# Shaping a minibinder against a ribonuclease P protein

The target is the protein component of ribonuclease P, the enzyme that trims precursor transfer RNAs, from an unclassified member of the Parcubacteria group. Its site spans a sheet and the neighbouring helices and loops, where hydrophobic side chains lie among many positive charges.

Target sequence: MPVKLGRISRQKDFDRIWRQGKTWRNKFFVLRLLMNDLPHVRLAVVVSNKISRKAVVRNRLRRQTKEILRQALSDSAKGCDLVFIGQPSLVGGDFLEIKEAVVDLLKKSDV

Starting binder, 77 residues: QKELRKRLLKAARELRKKNKNSDEDVLAFLMFAFFVMVSAGAEDDFSDFLRDLAKAFGLDPKRAERLFRRFFRLLQQ

Folding the sequences together gives this model.
Amino acid sequence: MPVKLGRISRQKDFDRIWRQGKTWRNKFFVLRLLMNDLPHVRLAVVVSNKISRKAVVRNRLRRQTKEILRQALSDSAKGCDLVFIGQPSLVGGDFLEIKEAVVDLLKKSDV
Amino acid sequence: QKELRKRLLKAARELRKKNKNSDEDVLAFLMFAFFVMVSAGAEDDFSDFLRDLAKAFGLDPKRAERLFRRFFRLLQQ
């Protein structure tokens, strides 16, 4: 059953993530992670215009990544704030490659 | 990591000297600096960078808060 993901919205939350979080990376993403005290996961997916100048492409990549995360995270997932930042190679990735990259980072970070 | 932050802050001060410090200019520079720092593995330094950046552009606290809020919203679009 897919987990409903919260949104990281406050500046204080982002600041805390940068001060105290940890980073993992692979070909497609940089993941910044910080445990929170909430009963759920919160997410931000960042795709820069340097990755693609086409908004349609950026929106597709964000949507695909969010969908993969919604399905990969269980109801028992620890409360944490996740920031996924797309790397330049993300634009060339198909759905399976993006899925494997997301799952790889969840495994590496023990989420 | 410290050297990259110093170079970026110097660039911000140069933009200010040239009066290229509108809200849009600051946001564009922030987006650029964020991805440069992430690419270099310097993301741990980003919080300190934001504090110093406000000083480099001469931003009063309320303007800085508003711009940083807009920046974080833009990251999530």

Every structure and effect on binding described here is predicted by a model, and none is measured at the bench.

Each mutant is built from and compared with the working design, the best one so far. Changes are always made to the binder, while residues with three-letter names, such as Trp18, are the target's unless marked as the binder's.

## Around Trp18 and the sheet

Q: What happens on changing phenylalanine 46 to tyrosine and phenylalanine 68 to tyrosine? The first, in binder helix 3, rests against Trp18; the second, in helix 4, grazes Gln11.

A: The modelled interface deteriorates sharply, leaving no reliable binding position. A hydroxyl may be hard to bury beside Trp18, but either change could be responsible.

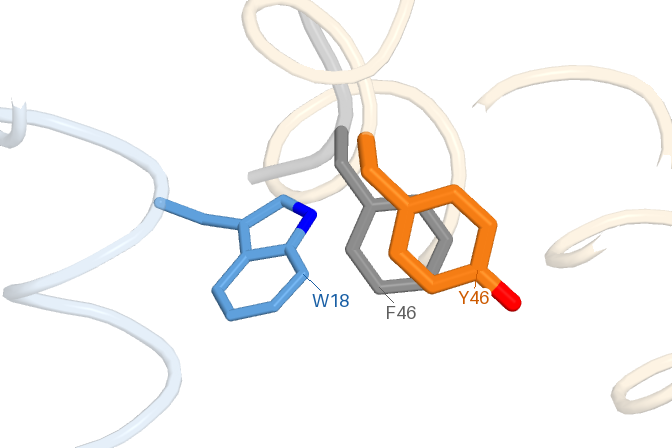
Phenylalanine 46 to tyrosine beside Trp18, with the old side chain gray, the new one orange and the target blue. Only one of the repeated predictions is pictured each time, with dashes for its possible hydrogen bonds; some don't hold up in repeat predictions, and the text doesn't count them.

Q: What about valine 38 to tyrosine with glutamate 43 to asparagine? The valine, in helix 2, touches Val30 and Ile85, and its backbone hydrogen-bonds to Arg25. The glutamate, in helix 3, hydrogen-bonds to Thr23, touches Arg32 and forms a salt bridge with Arg25.

A: The pair is predicted to be strongly deleterious, and the binder cannot be placed with confidence. Crowding against the sheet and the lost negative charge are both plausible causes.

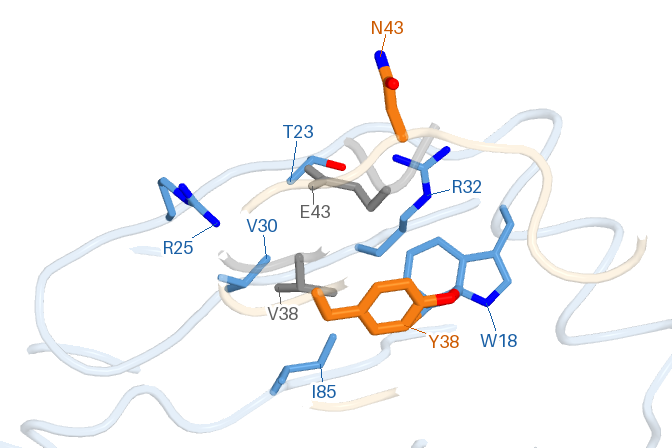
Valine 38 to tyrosine and glutamate 43 to asparagine, near Thr23, Arg25, Val30 and Ile85.

## Helices 2 and 4 against the target

Q: How does glutamine 76 to threonine fare? This helix 4 glutamine lies against Phe14 and Ala44 and hydrogen-bonds to the Ile8 backbone.

A: The modelled interface improves, and the change is kept. Threonine retains Phe14 and Ala44 without the hydrogen bond, while binder Phe72 gains Ile8, Ser9 and Arg10. A shorter side chain may let the helix settle against that loop.

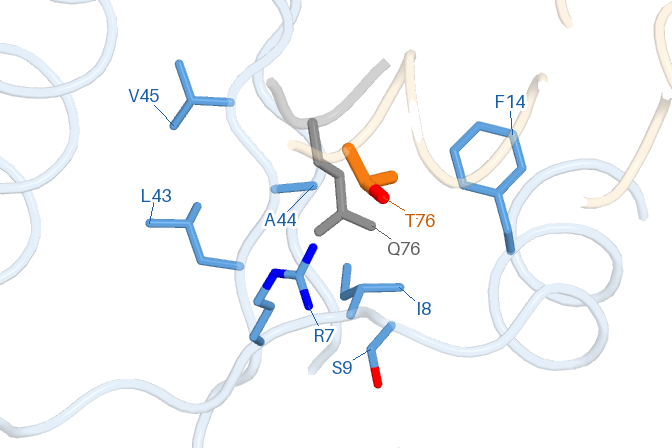
Glutamine 76 to threonine, near Arg7, Ile8, Phe14 and Ala44.

Q: What follows from phenylalanine 32 to tyrosine plus leucine 75 to tyrosine? The helix 2 phenylalanine leans on Lys50, and the helix 4 leucine on Phe14 and Val46.

A: The modelled interface deteriorates greatly. The binder docks differently, with its Tyr32 against Arg10, Gln11 and Phe14 and its Tyr75 against Trp18, Val30 and Ile85. Perhaps the original arrangement cannot accommodate one or both tyrosines.

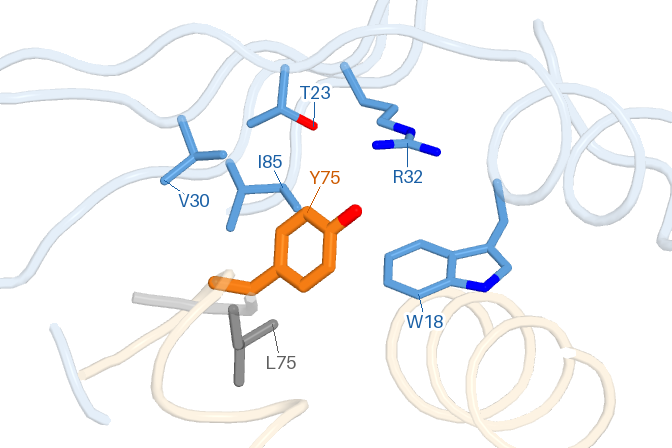
Leucine 75 to tyrosine in overlaid binders, near Trp18, Val30 and Ile85.

Q: And serine 39 to glutamine with phenylalanine 72 to histidine? The helix 2 serine only brushes Arg25, while the helix 4 ring covers Ile8 through Gln11, plus Phe14.

A: This mutant is predicted to be highly deleterious, with no dependable docking. Smaller, more polar histidine may cover that surface poorly, though the glutamine could also contribute.

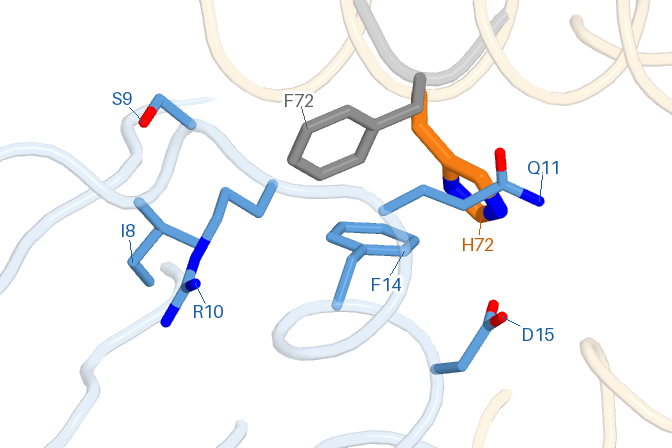
Phenylalanine 72 to histidine in overlaid binders, near Ile8, Gln11 and Phe14.

Q: What does valine 38 to phenylalanine do by itself? The valine sits on Val30 and Ile85, its backbone bonded to Arg25.

A: The modelled interface deteriorates severely. The ring keeps Ile85 and the backbone bond but trades Val30 for Trp18, and binder Phe72 leaves Ile8 through Arg10. Together with the earlier tyrosine, this suggests too little room for an aromatic ring.

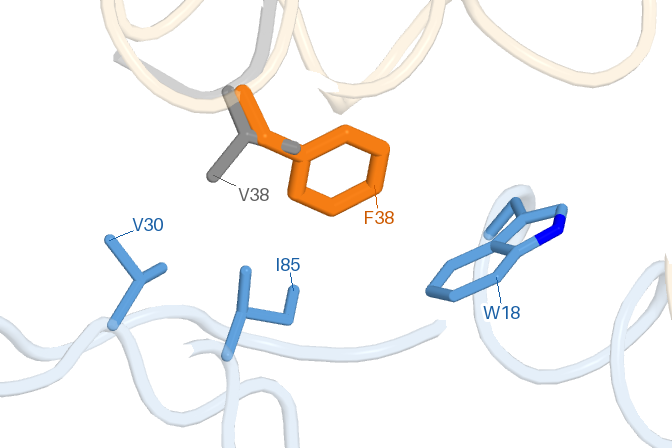
Valine 38 to phenylalanine, near Trp18, Val30 and Ile85.

Q: What about leucine 75 to valine, where the leucine meets Phe14 and Val46?

A: The change is predicted to be deleterious. Valine touches the same partners, although binder Phe34 loses Ile85. The contacts explain little; the shorter side chain may fill the space less well.

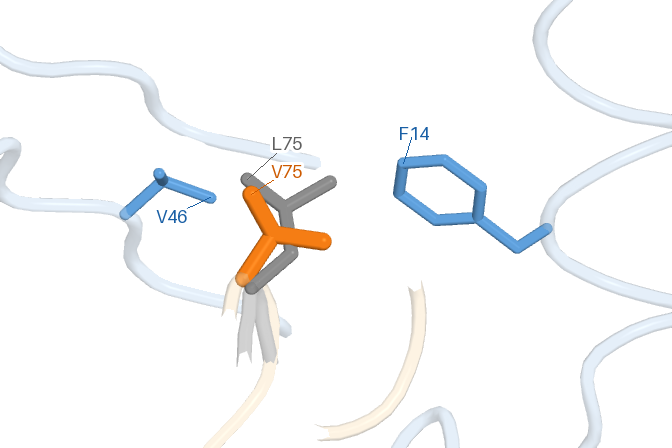
Leucine 75 to valine, near Phe14 and Val46.

Q: What comes of glutamine 77 to leucine? This terminal residue makes only glancing contact with Arg62 and Lys66.

A: The modelled interface deteriorates. The leucine's backbone hydrogen-bonds to Arg62, while binder Phe35 exchanges Lys50, Ile51 and Pro88 for Val46 and Ile85. That rearrangement may cost more than the bond returns.

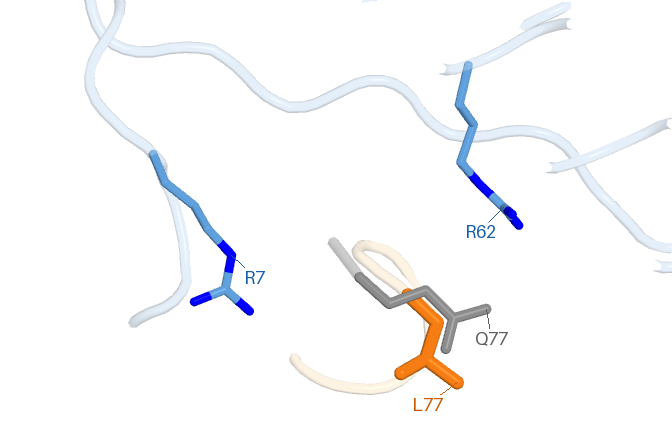
Glutamine 77 to leucine, near Arg7 and Arg62.

## The face bearing Gln11, Phe14 and Trp18

Q: How do glutamate 43 to aspartate and phenylalanine 72 to tryptophan fare together? The glutamate engages Trp18, Thr23 and Arg25; the ring covers Ile8 through Gln11, and Phe14.

A: They are predicted to be strongly deleterious. Aspartate stays on Trp18 but loses Thr23 and Arg25, probably for lack of reach. Tryptophan lies on Gln11, Phe14 and Trp18, away from the loop. Either shift could matter.

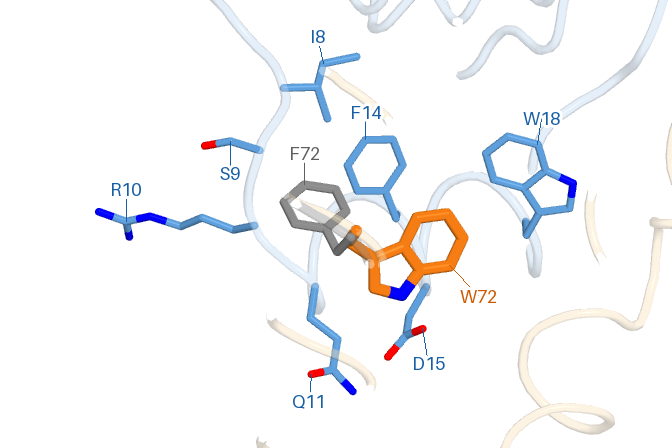
Phenylalanine 72 to tryptophan, near Ile8, Gln11, Phe14 and Trp18.

Q: What about phenylalanine 34 to histidine? This helix 2 ring touches both Trp18 and Ile85.

A: The modelled interface deteriorates drastically, and no convincing complex emerges. As the only change, it suggests that this hydrophobic spot tolerates a polar ring poorly.

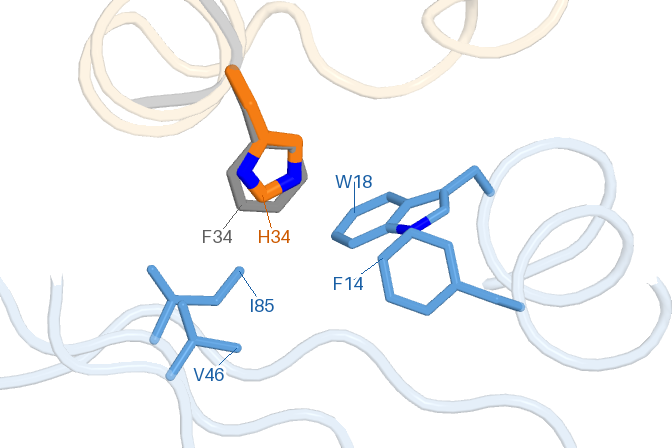
Phenylalanine 34 to histidine in overlaid binders, near Trp18 and Ile85.

Q: What happens with methionine 31 to glutamine and phenylalanine 68 to isoleucine? The helix 2 methionine has no consistent partner, and the phenylalanine just skims Gln11.

A: The pair is predicted to be beneficial and joins the working design. Isoleucine settles against Gln11, glutamine brushes Asn49, and hydrogen bonds form from binder Ser47 to Asp15 and between the backbones of binder Asp45 and Trp18. The binder may seat better along the target helix, though neither change can be credited alone.

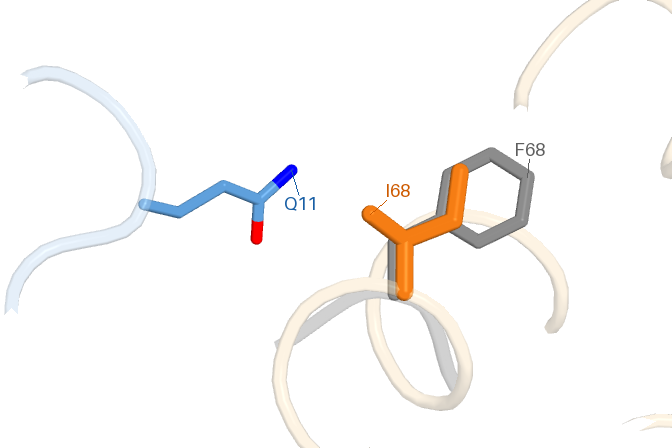
Phenylalanine 68 to isoleucine, beside Gln11.

## Helix 3 and the Lys50 loop

Q: What follows from aspartate 44 to glycine and aspartate 45 to glutamate, both in helix 3? The first forms a salt bridge with Arg32, and the second makes that backbone bond with Trp18.

A: The modelled interface deteriorates sharply. The new glutamate pairs with Arg19 but approaches the like-charged Asp15, glycine makes only faint contacts, and binder Glu43 loses Thr23. Glycine's flexibility may unsettle the helix.

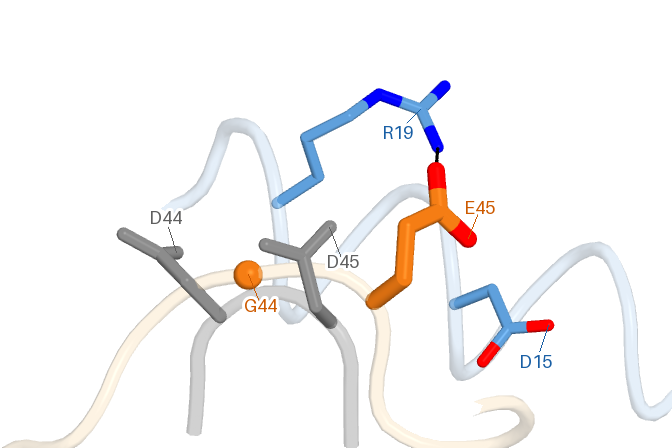
Aspartate 44 to glycine and aspartate 45 to glutamate in overlaid binders, near Asp15 and Arg19.

Q: And phenylalanine 35 to glutamine with aspartate 48 to glutamine? The helix 2 ring rests on Lys50 and Pro88, while the helix 3 aspartate forms a salt bridge with Arg19.

A: This combination is predicted to be highly deleterious. Binder Gln35 keeps Lys50 and hydrogen-bonds to Ser48 and the Gly86 backbone, but binder Gln48 finds no lasting partner. The new bonds apparently cannot replace the ring and the charge together.

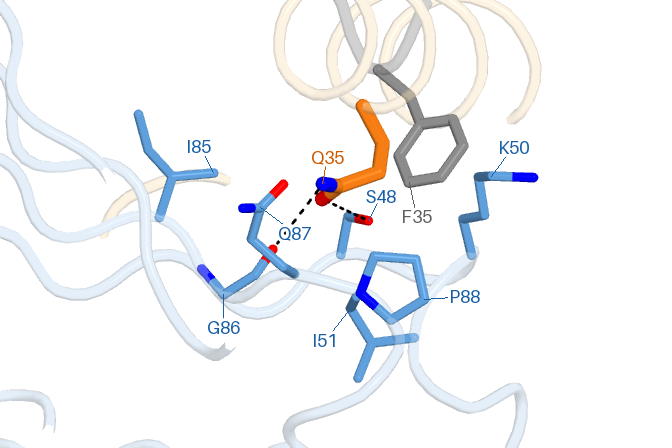
Phenylalanine 35 to glutamine, near Ser48, Lys50, Gly86 and Pro88.

Q: What about glutamate 43 to valine with serine 47 to asparagine? The glutamate holds Trp18, Thr23 and Arg25; the helix 3 serine hydrogen-bonds to Asp15 and touches Trp18.

A: The modelled interface deteriorates greatly. Asparagine hydrogen-bonds to Trp18 and the Gln11 backbone, and valine touches Trp18 and Arg32. The missing polar links to Thr23 and Arg25 are a likely cost.

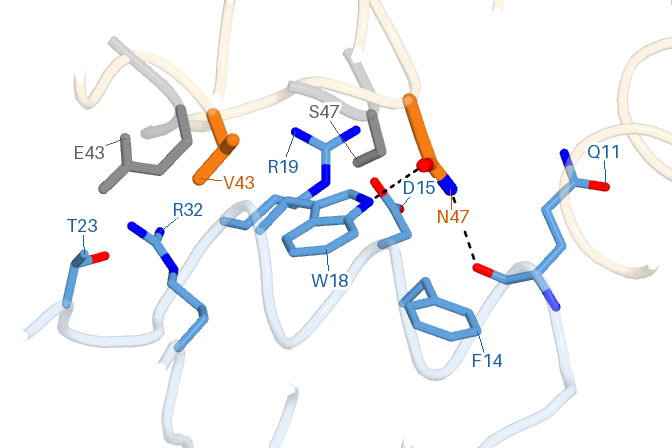
Glutamate 43 to valine and serine 47 to asparagine, near Gln11, Trp18, Thr23 and Arg32.

Q: How do serine 47 to proline and arginine 51 to glutamate fare? The serine contacts Asp15 and Trp18. The arginine, a turn further along, forms a salt bridge with Asp15 but lies near the positive Arg19.

A: They are predicted to be severely deleterious. Proline meets Trp18 and Arg19, glutamate scarcely reaches Arg19, and neither holds Asp15. Proline may also distort the helix.

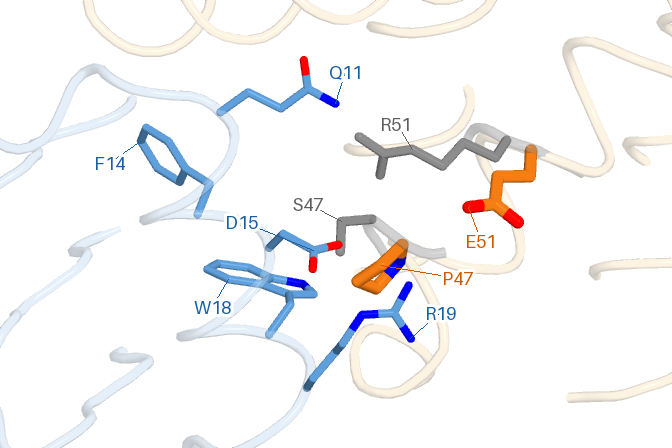
Serine 47 to proline and arginine 51 to glutamate, near Asp15, Trp18 and Arg19.

## From Trp18 across to Val46

Q: What comes of aspartate 45 to glutamate with phenylalanine 72 to tyrosine? The aspartate's backbone bonds to Trp18, and the ring now lies on Gln11, Phe14 and Trp18.

A: The modelled interface improves, and both changes carry forward. Tyrosine keeps Gln11 and Phe14 and hydrogen-bonds to Trp18, while the glutamate has no regular contact. Binder Ser47 gains a bond to Arg19, and binder Asp44 loses its salt bridge. A ring that adds a satisfied hydroxyl is a plausible reason, though it is not tested alone.

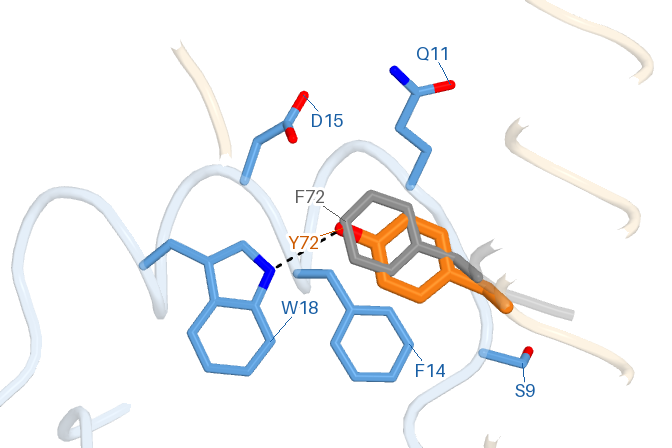
Phenylalanine 72 to tyrosine, near Gln11, Phe14 and Trp18.

Q: What about phenylalanine 46 to isoleucine with arginine 69 to glutamine? The ring leans on Trp18, while the helix 4 arginine has no stable target partner.

A: The mutant is predicted to be strongly deleterious, and its placement is uncertain. Both mutants that replace binder Phe46 end this way, hinting that Trp18 favors a plain phenyl ring here, although each carries a second change.

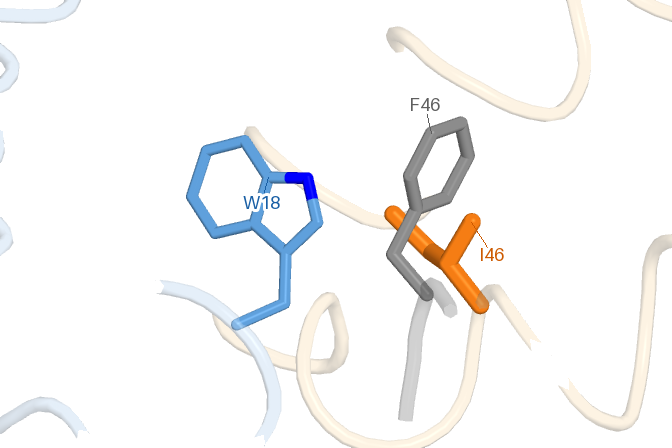
Phenylalanine 46 to isoleucine in overlaid binders, beside Trp18.

Q: What happens with phenylalanine 35 to glutamine and glutamate 43 to phenylalanine? The ring touches Lys50 and Pro88, and the glutamate engages Trp18, Thr23, Arg25 and Arg32.

A: The modelled interface deteriorates. Glutamine again bonds to Ser48 but loses Pro88, while the new ring covers Trp18 and Arg32 without Thr23 or Arg25. Its broad surface may only partly offset those losses.

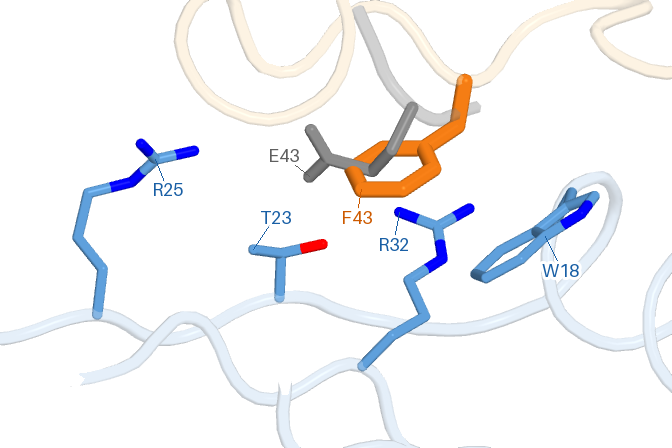
Glutamate 43 to phenylalanine, near Trp18, Thr23, Arg25 and Arg32.

Q: How does alanine 28 to aspartate with leucine 75 to methionine fare? The helix 2 alanine makes no persistent contact, and the leucine rests on Val46.

A: The pair is predicted to be roughly neutral and is not kept. Aspartate grazes Asn49 and Lys50. Methionine retains Val46, probably as a fair hydrophobic substitute, and its new backbone bonds to Val47 and Arg62 bring no evident net gain.

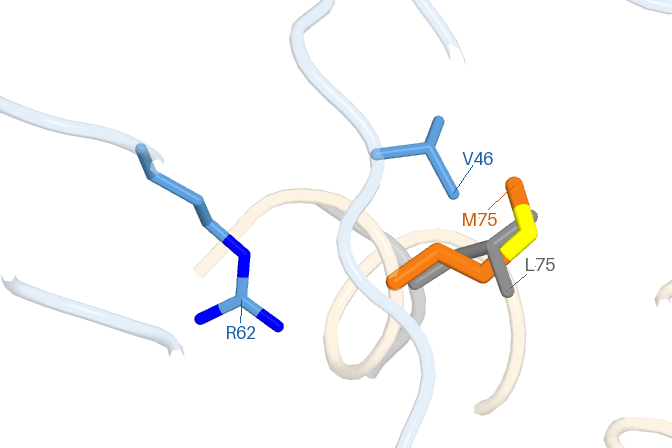
Leucine 75 to methionine, near Val46 and Arg62.

## The whole interface

The best design combines glutamine 76 to threonine, methionine 31 to glutamine, phenylalanine 68 to isoleucine, aspartate 45 to glutamate and phenylalanine 72 to tyrosine. Its modelled interface improves greatly on the start and is predicted with confidence.

Final sequence: QKELRKRLLKAARELRKKNKNSDEDVLAFLQFAFFVMVSAGAEDEFSDFLRDLAKAFGLDPKRAERLIRRFYRLLTQ

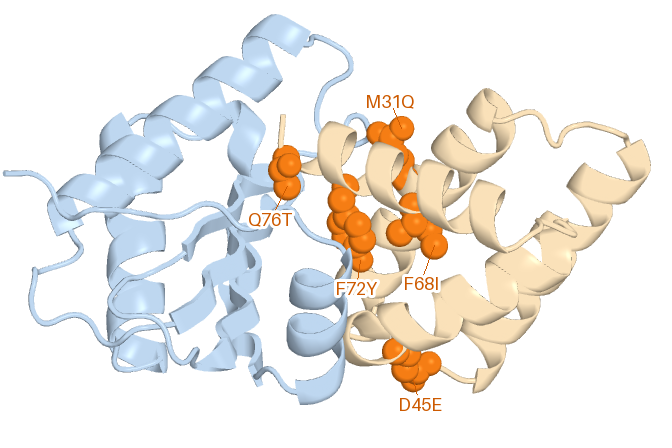
The final complex, with the target pale blue, the binder pale orange and side chains that differ from the start as orange spheres.

The predictions favor a hydrophobic core on the binder: Phe34 against the target's Trp18 and Ile85, binder Phe46 against Trp18, and the compact binder Val38 on Val30 and Ile85. Binder Phe35 extends this surface to Lys50 and Pro88.

Along binder helix 4, they favor isoleucine at 68, tyrosine or phenylalanine at 72 against Gln11 and Phe14, leucine or possibly methionine at 75 on Val46, and threonine at 76, which ends up hydrogen-bonded to Arg7. In helix 3, they favor glutamate at 43, long enough to reach Thr23 and Arg25, and serine at 47 between Asp15 and Arg19.

The clearest things to avoid, each predicted from a single change, are histidine at 34, phenylalanine at 38, valine at 75 and leucine at 77. Paired changes also argue against glycine or proline in helix 3, histidine or tryptophan at 72, and giving up an established ring contact or the Arg25 salt bridge for extra hydrogen bonds.